Side-chain swaps in a minibinder against a Siphonobacter LytTR domain

The starting design is a 63-residue minibinder that lays two helices across a surface formed mostly by strands of its target, an HTH LytTR-type domain-containing protein from Siphonobacter. Every structure and outcome here comes from computational prediction, not from measurement.

Target sequence: MYSNPALGAASQKWAVPDGTIPVFDRRIQYVPVDEIIMIEGDGNYTNFSCTNGRRIMVSKTLRDYEKLLGENSPFFRIHKSYLINRRFVQRYDVRGEDCVWLKTGHILSIARRRKHEFDQFMRQHARRN

Starting binder: QSKLSEKEFRELVAESAKKVKAEEIEENLKNLREILKRQGFSEKQIERILSFYRREAEEAKAQ

Backbone model:
Amino acid sequence: MYSNPALGAASQKWAVPDGTIPVFDRRIQYVPVDEIIMIEGDGNYTNFSCTNGRRIMVSKTLRDYEKLLGENSPFFRIHKSYLINRRFVQRYDVRGEDCVWLKTGHILSIARRRKHEFDQFMRQHARRN
Amino acid sequence: QSKLSEKEFRELVAESAKKVKAEEIEENLKNLREILKRQGFSEKQIERILSFYRREAEEAKAQ
């Protein structure tokens, strides 16, 4: 069971609905985590790629979103430029190709320095005793 | 043993090509080129794989 103990800055009165992320596109939207494939940084902008071809651009940095998401999110920063949603990972290889294949057809490289942490991240969803 | 052959890459990219959205094909080609260079494929092998991917993806969208 995914636990969302408070996605960062939204913990106060504007409680983020469970399983969503606040996205600012002219106004705040709450986007279901399960609809967000990946989040890509482009300088001062961040782009959300969503399941139905929807793309959202916001004027926050990727680092801002990484902090907002916290430790228990399904997103992992595999590259300086993008966070991926583990729910969409089809396969990955951290011992040879250093790449991630998403269920959506995306093909991504993993930064060399992120390999071991990514493997740990993918394994950490093992059930509790 | 962790290295994939050109044939194995063709099989994997064909699966991706069927799923990827048209507007994302070019980004996939860019990333795939980077991955193939890391794996030590020659420029001719890379071009064959990328051309194959583009054709498969475009055919899938024409369906």
């Amino acid at each position: 069971m995914y636990s969302n103990p408070a996605l960062g800055a939204a913990s106060q009165k504007w409680a983020v609905p469970d399983g969503t992320i606040p996205v600012f596109d002219r106004r705040i939207q709450y986007v279901p985590v399960d609809e967000i494939i990946m989040i890509e940084g482009d300088g001062n902008y961040t782009n959300f790629s969503c399941t139905n071809g929807r793309r959202i651009m916001v004027s926050k940095t990727l680092r801002d979103y990484e902090k907002l998401l916290g430790e228990n999110s399904p997103f992992f920063r595999i590259h300086k430029s993008y966070l991926i949603n583990r729910r969409f990972v089809q396969r990955y290889d951290v011992r040879g190709e250093d790449c991630v294949w998403l269920k959506t057809g995306h093909i991504l490289s993993i930064a060399r320095r992120r390999k071991h942490e990514f493997d740990q991240f993918m394994r950490q969803h093992a059930r509790r005793n | 043993q962790s290295k994939l052959s050109e044939k194995e890459f063709r099989e994997l990219v064909a699966e991706s090509a069927k799923k990827v959205k048209a507007e994302e094909i070019e980004e996939n080609l860019k990333n795939l080129r980077e991955i193939l260079k890391r794996q030590g494929f020659s420029e001719k092998q890379i071009e064959r794989i990328l051309s194959f991917y583009r054709r498969e993806a475009e055919e899938a969208k024409a369906q």

The binder's first helix sets Leu12, Val13 and Ser16 against target Trp101. Its second helix runs from Glu24, paired with target Arg55, past Asn28 and Asn31, which hydrogen-bond to the target backbone, to Ile35 on target Cys99. Each mutant is made from, and compared with, the best design so far, called the reference.

1. Binder Lys3 sits in the opening loop, with no lasting target contact. What is K3H likely to do to binding? Result: Likely diminish it. The histidine only grazes target Glu97, so the contacts leave the loss unexplained. The starting design remains the reference.

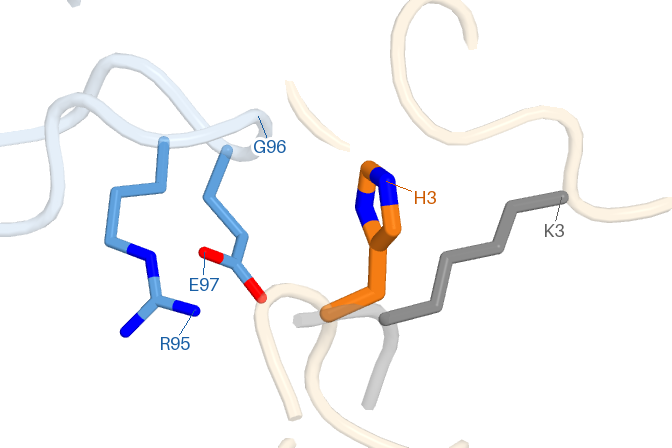
K3H beside target Arg95, Gly96 and Glu97, with the old side chain gray, the new one orange and target residues blue. Throughout, dashed lines are the polar contacts of just the one model drawn; the text goes by what most predictions agree on, which may be fewer bonds.

2. Binder Phe9, in the first helix, rests on target Glu97. In the second, Asn31 bonds to the backbone of target Ile107, and Glu34 brushes target Ser109. Do F9Q, N31Y and E34Y make the association less stable? Result: Yes, it is predicted to be far less stable. No reliable bound arrangement emerges. Lost aromatic packing or a lost backbone bond could be responsible, but the swaps cannot be separated.

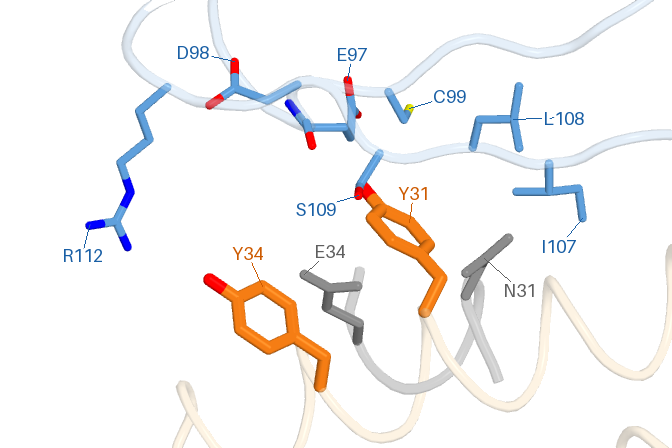
N31Y and E34Y laid onto the reference pose, near target Ile107, Leu108 and Ser109.

3. Binder Val20, in the loop between the two helices, lightly touches target Thr104 and Gly105. Hypothetically, would V20F make binding worse or better? Result: Much worse, by prediction. The binder has no convincing placement, which suggests that this corner lacks room for an aromatic ring.

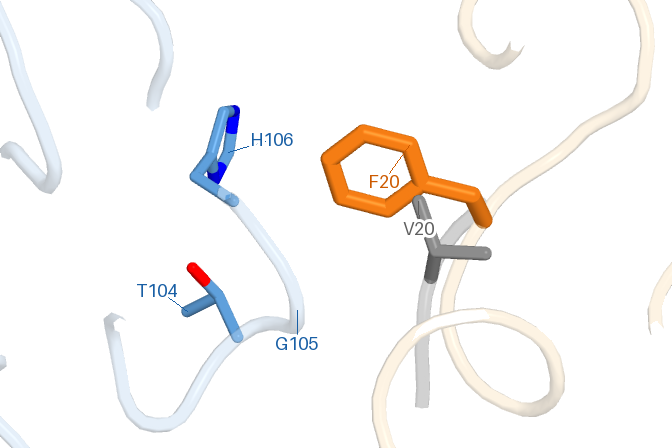
V20F beside target Thr104, Gly105 and His106.

4. Binder Asn28, in the second helix, hydrogen-bonds to the backbone of target Gly105 and Ile107 and lies against His106 and Ile107. What happens to binding if we go with N28S? Result: Predicted binding gets far weaker. The mutant cannot be placed with confidence. An asparagine amide can both donate and accept hydrogen bonds along a strand, and serine is probably too short to bridge the same groups.

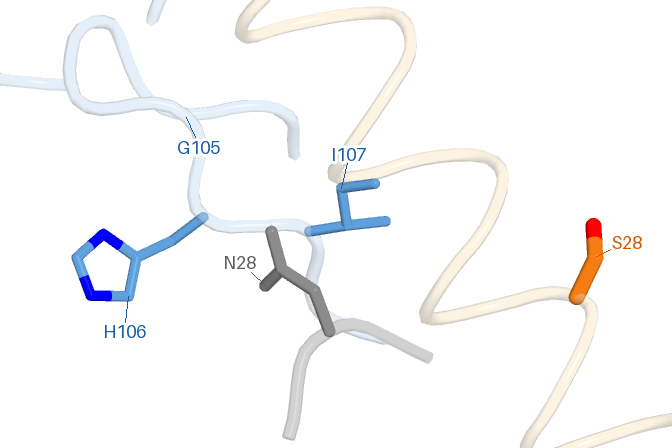
N28S laid onto the reference pose, near target Gly105, His106 and Ile107.

5. Binder Leu12 leans on target Arg91 and Trp101, binder Glu24 engages target Arg55 and His106, and binder Asn28 holds the target backbone. Are L12M, E24T and N28D tolerated without loss of affinity? Result: No, computed affinity falls sharply. No dependable complex appears. N28D is a plausible cause, since aspartate lacks the amide's hydrogen-bond donor, though threonine also gives up a salt bridge.

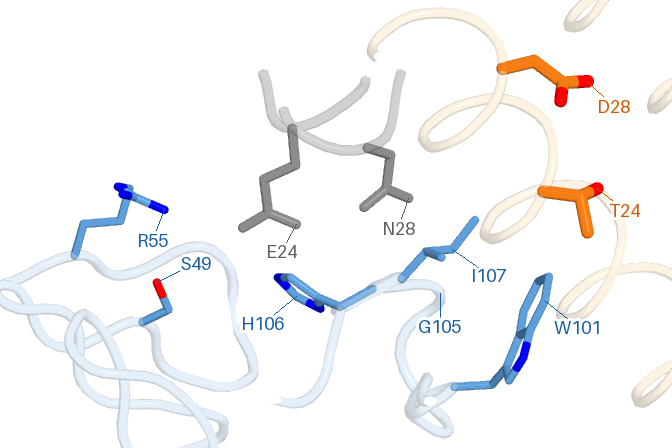
N28D and E24T laid onto the reference pose, near target Arg55, His106 and Ile107.

6. Binder Ser16, in the first helix, nestles against target Trp101, Gly105 and Ile107 and hydrogen-bonds to the Gly105 backbone. Is binding lower or higher after S16A? Result: Higher, as modelled. Alanine keeps the same neighbours without the hydrogen bond. Burying a hydroxyl means stripping away its water, so this largely nonpolar spot probably suits a methyl group better. This mutant becomes the reference.

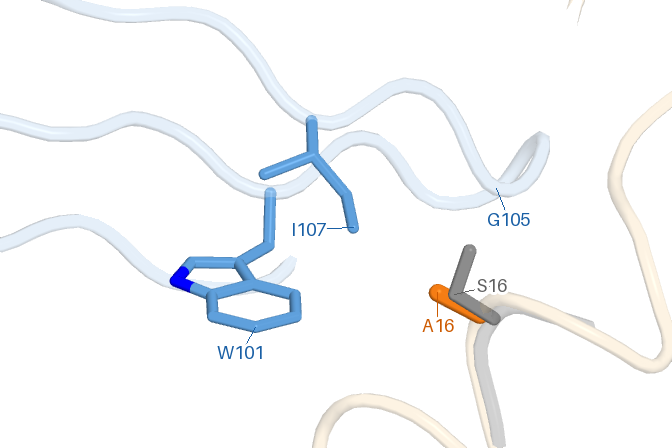
S16A beside target Trp101, Gly105 and Ile107.

7. Binder Lys19 ends the first helix and hydrogen-bonds to target Gln90, while binder Glu23, in the second, has no regular partner. What are K19Y and E23Q likely to do to binding? Result: Likely nothing much. Tyrosine rests on target Thr104, and glutamine skims target Gly53 and Arg55. The new packing may offset the lost bond. Neither swap is kept.

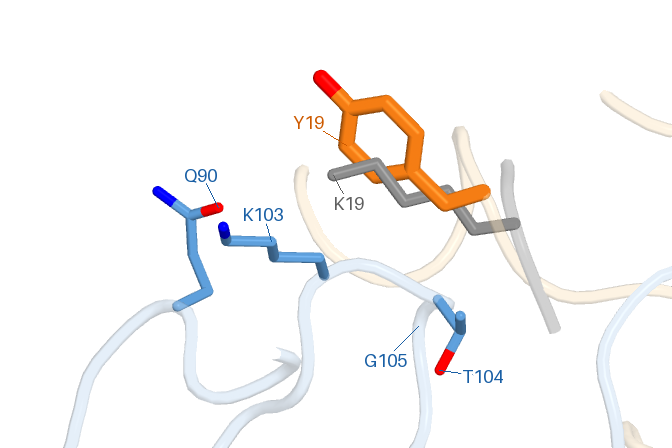
K19Y beside target Gln90, Lys103, Thr104 and Gly105.

8. Binder Leu12, in the first helix, lies against target Arg91 and Trp101. Does L12Y make the association less stable? Result: Yes, the modelled association becomes less stable. Tyrosine meets the same residues, so the contacts do not explain the decline. Its rigid ring may simply fit less well.

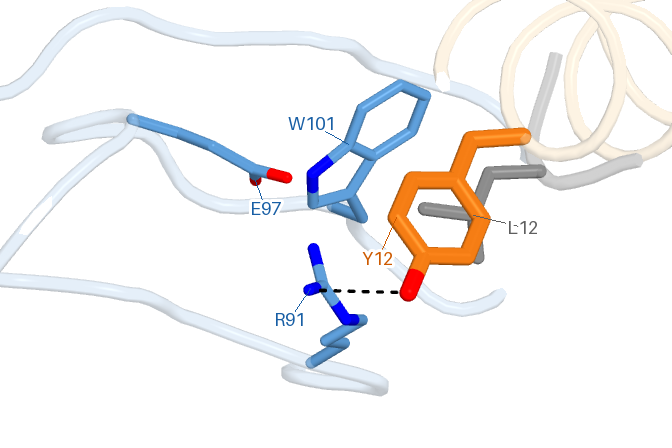
L12Y beside target Arg91, Glu97 and Trp101.

9. Binder Ala16 sits against target Trp101, Gly105 and Ile107, and binder Val20 now rests on Gly105 too. In the second helix, binder Arg38 pairs with target Asp98, close to the like-charged Arg112. Hypothetically, would A16S, V20T and R38K make binding worse or better? Result: Far worse, in the prediction. The binder's position becomes uncertain. A16S undoes the earlier gain, but the starting design docks with serine there, so the other swaps probably contribute.

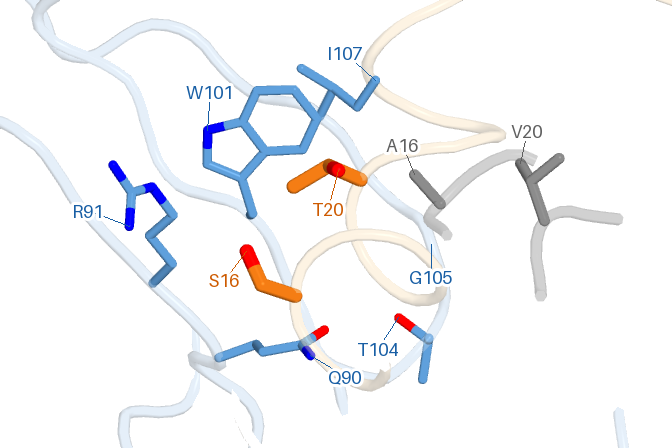
A16S and V20T laid onto the reference pose, near target Trp101, Gly105 and Ile107.

10. Along the binder's second helix, Asn31 bonds to the backbone of target Ile107, and Ile35 covers target Cys99. What happens if we go with N31E and I35V? Result: Predicted binding gets much weaker. No trustworthy pose is found. Glutamate cannot donate a hydrogen bond as an amide does, and valine offers less nonpolar surface, so either could matter.

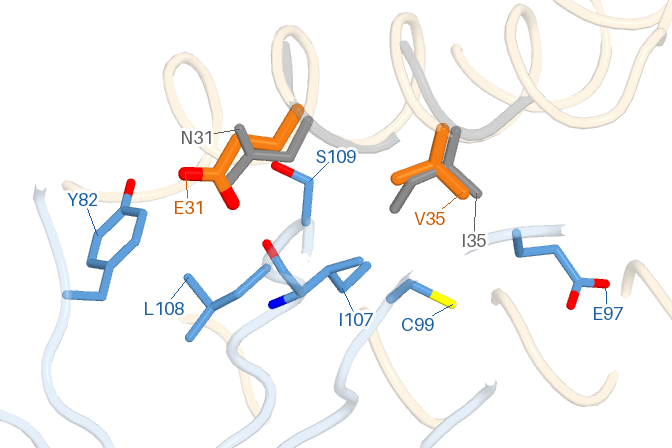
I35V and N31E laid onto the reference pose, near target Cys99, Ile107 and Ser109.

11. Binder Glu27, also in the second helix, hydrogen-bonds to target Tyr82, while binder Asn31 and Ile35 still meet target Ile107 and Cys99. Are E27F, N31I and I35N tolerated without loss of affinity? Result: No, a large loss is expected. The complex is poorly defined. Putting a nonpolar group at a backbone-bonding site and a polar one at a packing site plausibly mismatches both.

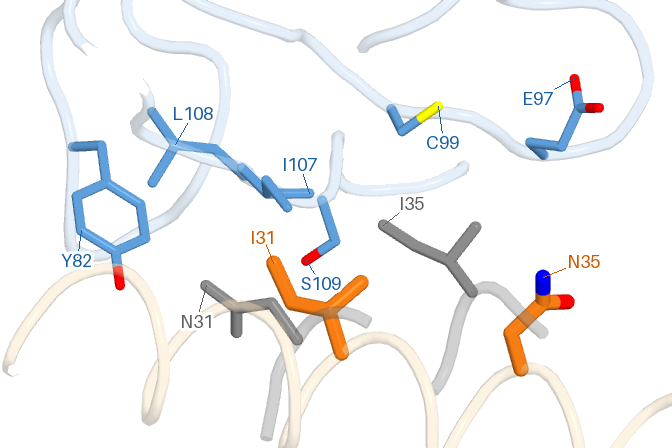
I35N and N31I laid onto the reference pose, near target Tyr82, Cys99 and Ile107.

12. In the binder's connecting loop, Val20 rests on target Gly105 and Lys21 just reaches target Gly53. Binder Glu27 bonds to target Tyr82. Is binding lower or higher after V20Q, K21H and E27M? Result: Much lower, as computed. There is no credible docking to inspect. Polar glutamine may be a poor substitute for valine, but no single swap can be blamed.

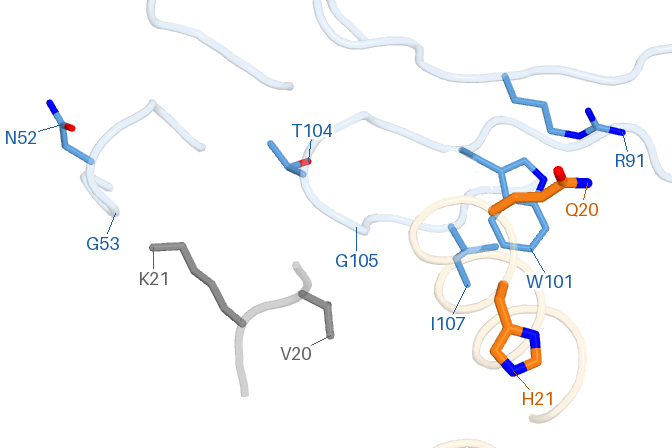
V20Q and K21H laid onto the reference pose, near target Gly53, Thr104 and Gly105.

13. Binder Phe9 lies against target Glu97 and Trp101, while binder Glu24 forms a salt bridge with target Arg55 and leans on His106. What are F9K and E24Q likely to do to binding? Result: Likely diminish it greatly. No clear binding mode remains. Losing an aromatic contact on one helix and a charge pair on the other may loosen both.

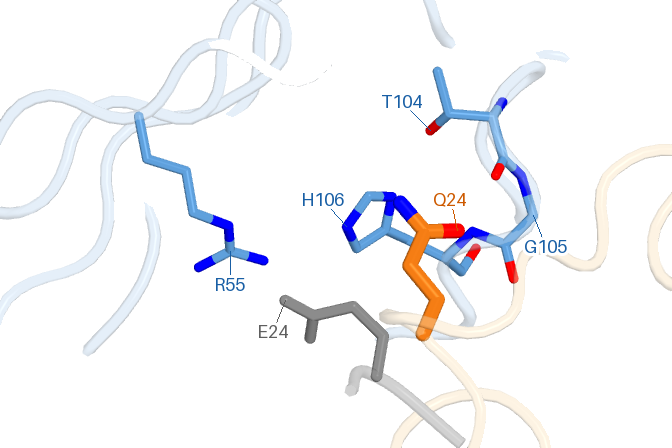
E24Q laid onto the reference pose, near target Arg55 and His106.

14. Binder Leu12 touches target Arg91 and Trp101, binder Lys19 bonds to target Gln90, and binder Leu32, in the second helix, makes no consistent target contact. Do L12N, K19N and L32Y make the association less stable? Result: Yes, far less stable by prediction. The placement is unreliable. Asparagine at 12 probably covers the tryptophan poorly, and tyrosine at 32 might disturb the binder's own packing.

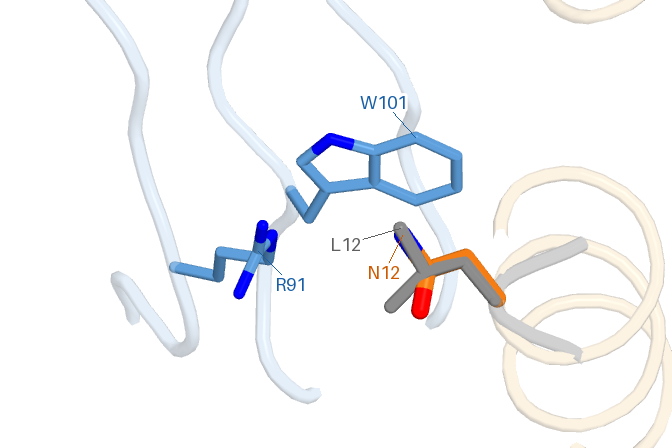
L12N laid onto the reference pose, near target Arg91 and Trp101.

15. The reference still carries only S16A. Its Val20 touches target Gly105, its Glu24 meets target Arg55 and His106, and its Glu27 bonds to target Tyr82. Hypothetically, would V20I, E24D and E27R make binding worse or better? Result: Better, as predicted. Isoleucine extends its packing to target His106. Aspartate keeps the salt bridge and adds a hydrogen bond to that histidine. Arginine lies along target Met38 and Tyr82 and pairs with Glu40, though it approaches the positive Arg55. Any of these gains could help, and all three swaps enter the reference.

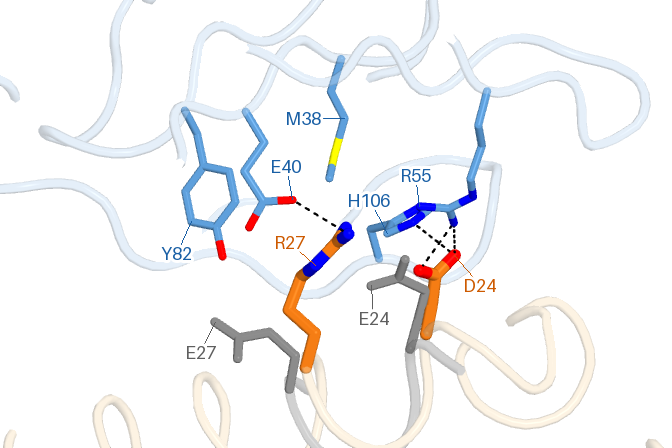
E27R and E24D beside target Met38, Glu40, Arg55, Tyr82 and His106.

16. Binder Arg27 now lies on target Met38 and Tyr82, near both Glu40 and Arg55, while binder Glu34 grazes target His79 and Ser109. What happens if we go with R27M and E34V? Result: Predicted binding improves. Methionine settles against target Met38 and Leu108, and valine against Ser109. Binder Asn31 moves its backbone bond from target Ile107 to Ser109 and gains packing with Ile107 and Leu108. Binder Arg38 loses its salt bridge to target Asp98, and binder Gln39 its bond to the backbone of target Glu97. Nonpolar packing and relief from charge repulsion probably outweigh the lost polar contacts. Both swaps are kept, their separate shares unknown.

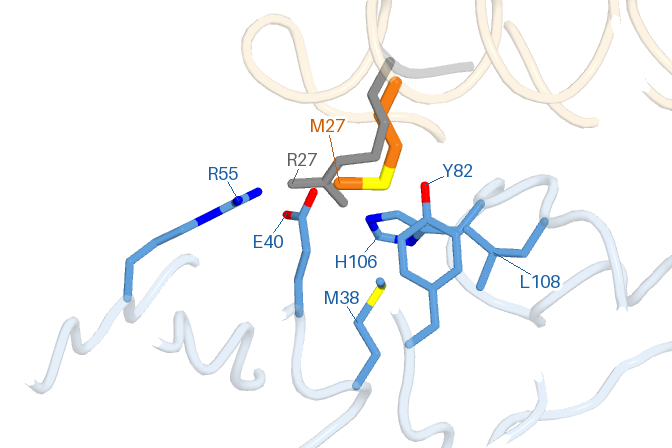
R27M beside target Met38, Glu40, Arg55 and Leu108.

17. Binder Asn28 still bonds to the backbone of target Gly105 and Ile107, alongside His106. Is N28H tolerated without loss of affinity? Result: No, modelled affinity drops steeply. The binder no longer has a well-defined seat. Histidine can donate and accept hydrogen bonds, but its ring probably cannot reproduce the amide's geometry. With serine also failing, the site appears to require a close match in shape and chemistry.

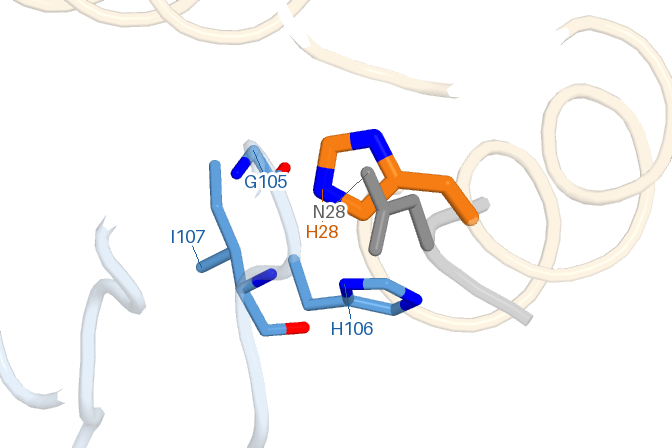
N28H beside target Gly105, His106 and Ile107.

18. Binder Lys3 has no settled contact, and binder Lys19 bonds to target Gln90 while lying on Thr104 and Gly105. Binder Asn31 bonds to target Tyr82 and Ser109 and touches Ile107 and Leu108. Is binding lower or higher after K3Y, K19L and N31Y? Result: Far lower, by prediction. Binder Tyr3 reaches target Gly96, but the leucine retains only target Gly105. Binder Tyr31 meets target Tyr82 and Leu108 without hydrogen bonds, and binder Met27 loses touch with that leucine. The lost hydrogen bonds are a likely cause, and the reference stands.

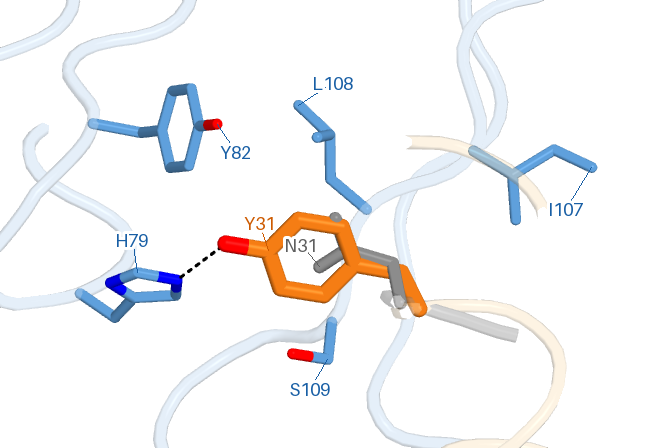
N31Y beside target Tyr82, Ile107, Leu108 and Ser109.

The best design overall is mutant 16, which differs from the start by S16A, V20I, E24D, E27M and E34V. It is predicted to bind far better than the starting design, with a confidently modelled interface.

Final binder: QSKLSEKEFRELVAEAAKKIKAEDIEMNLKNLRVILKRQGFSEKQIERILSFYRREAEEAKAQ

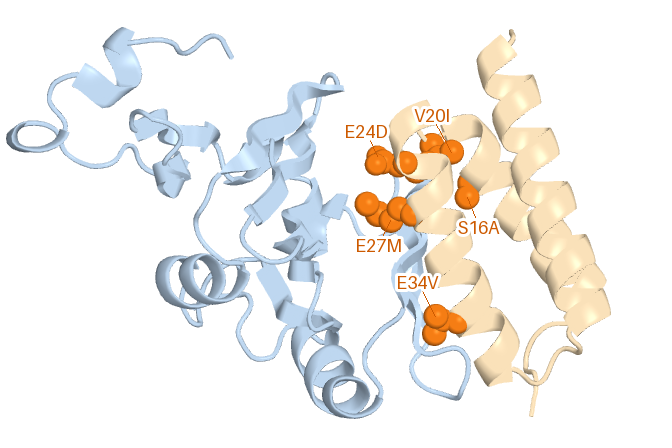
The whole final complex, with the target pale blue, the binder pale orange and side chains that differ from the start as orange spheres.

What, then, does this target want? The predictions favor short amides facing its backbone from Gly105 to Ser109. The case is strongest for binder Asn28, where single swaps are very costly. Binder Asn31 also looks worth keeping, although it is only ever replaced alongside other residues.

Around target Trp101, the predictions favor a nonpolar binder face of Phe9, Leu12, Val13 and a small Ala16. With less certainty, because the swaps come in groups, they favor a branched aliphatic residue at binder position 20, an acid at 24 facing target Arg55, methionine at 27 against target Met38 and Leu108, and valine and isoleucine at 34 and 35 over target Ser109 and Cys99. They argue against aromatic bulk at binder positions 12 and 20, polar replacements at the packing sites, and giving up either backbone-bonding asparagine.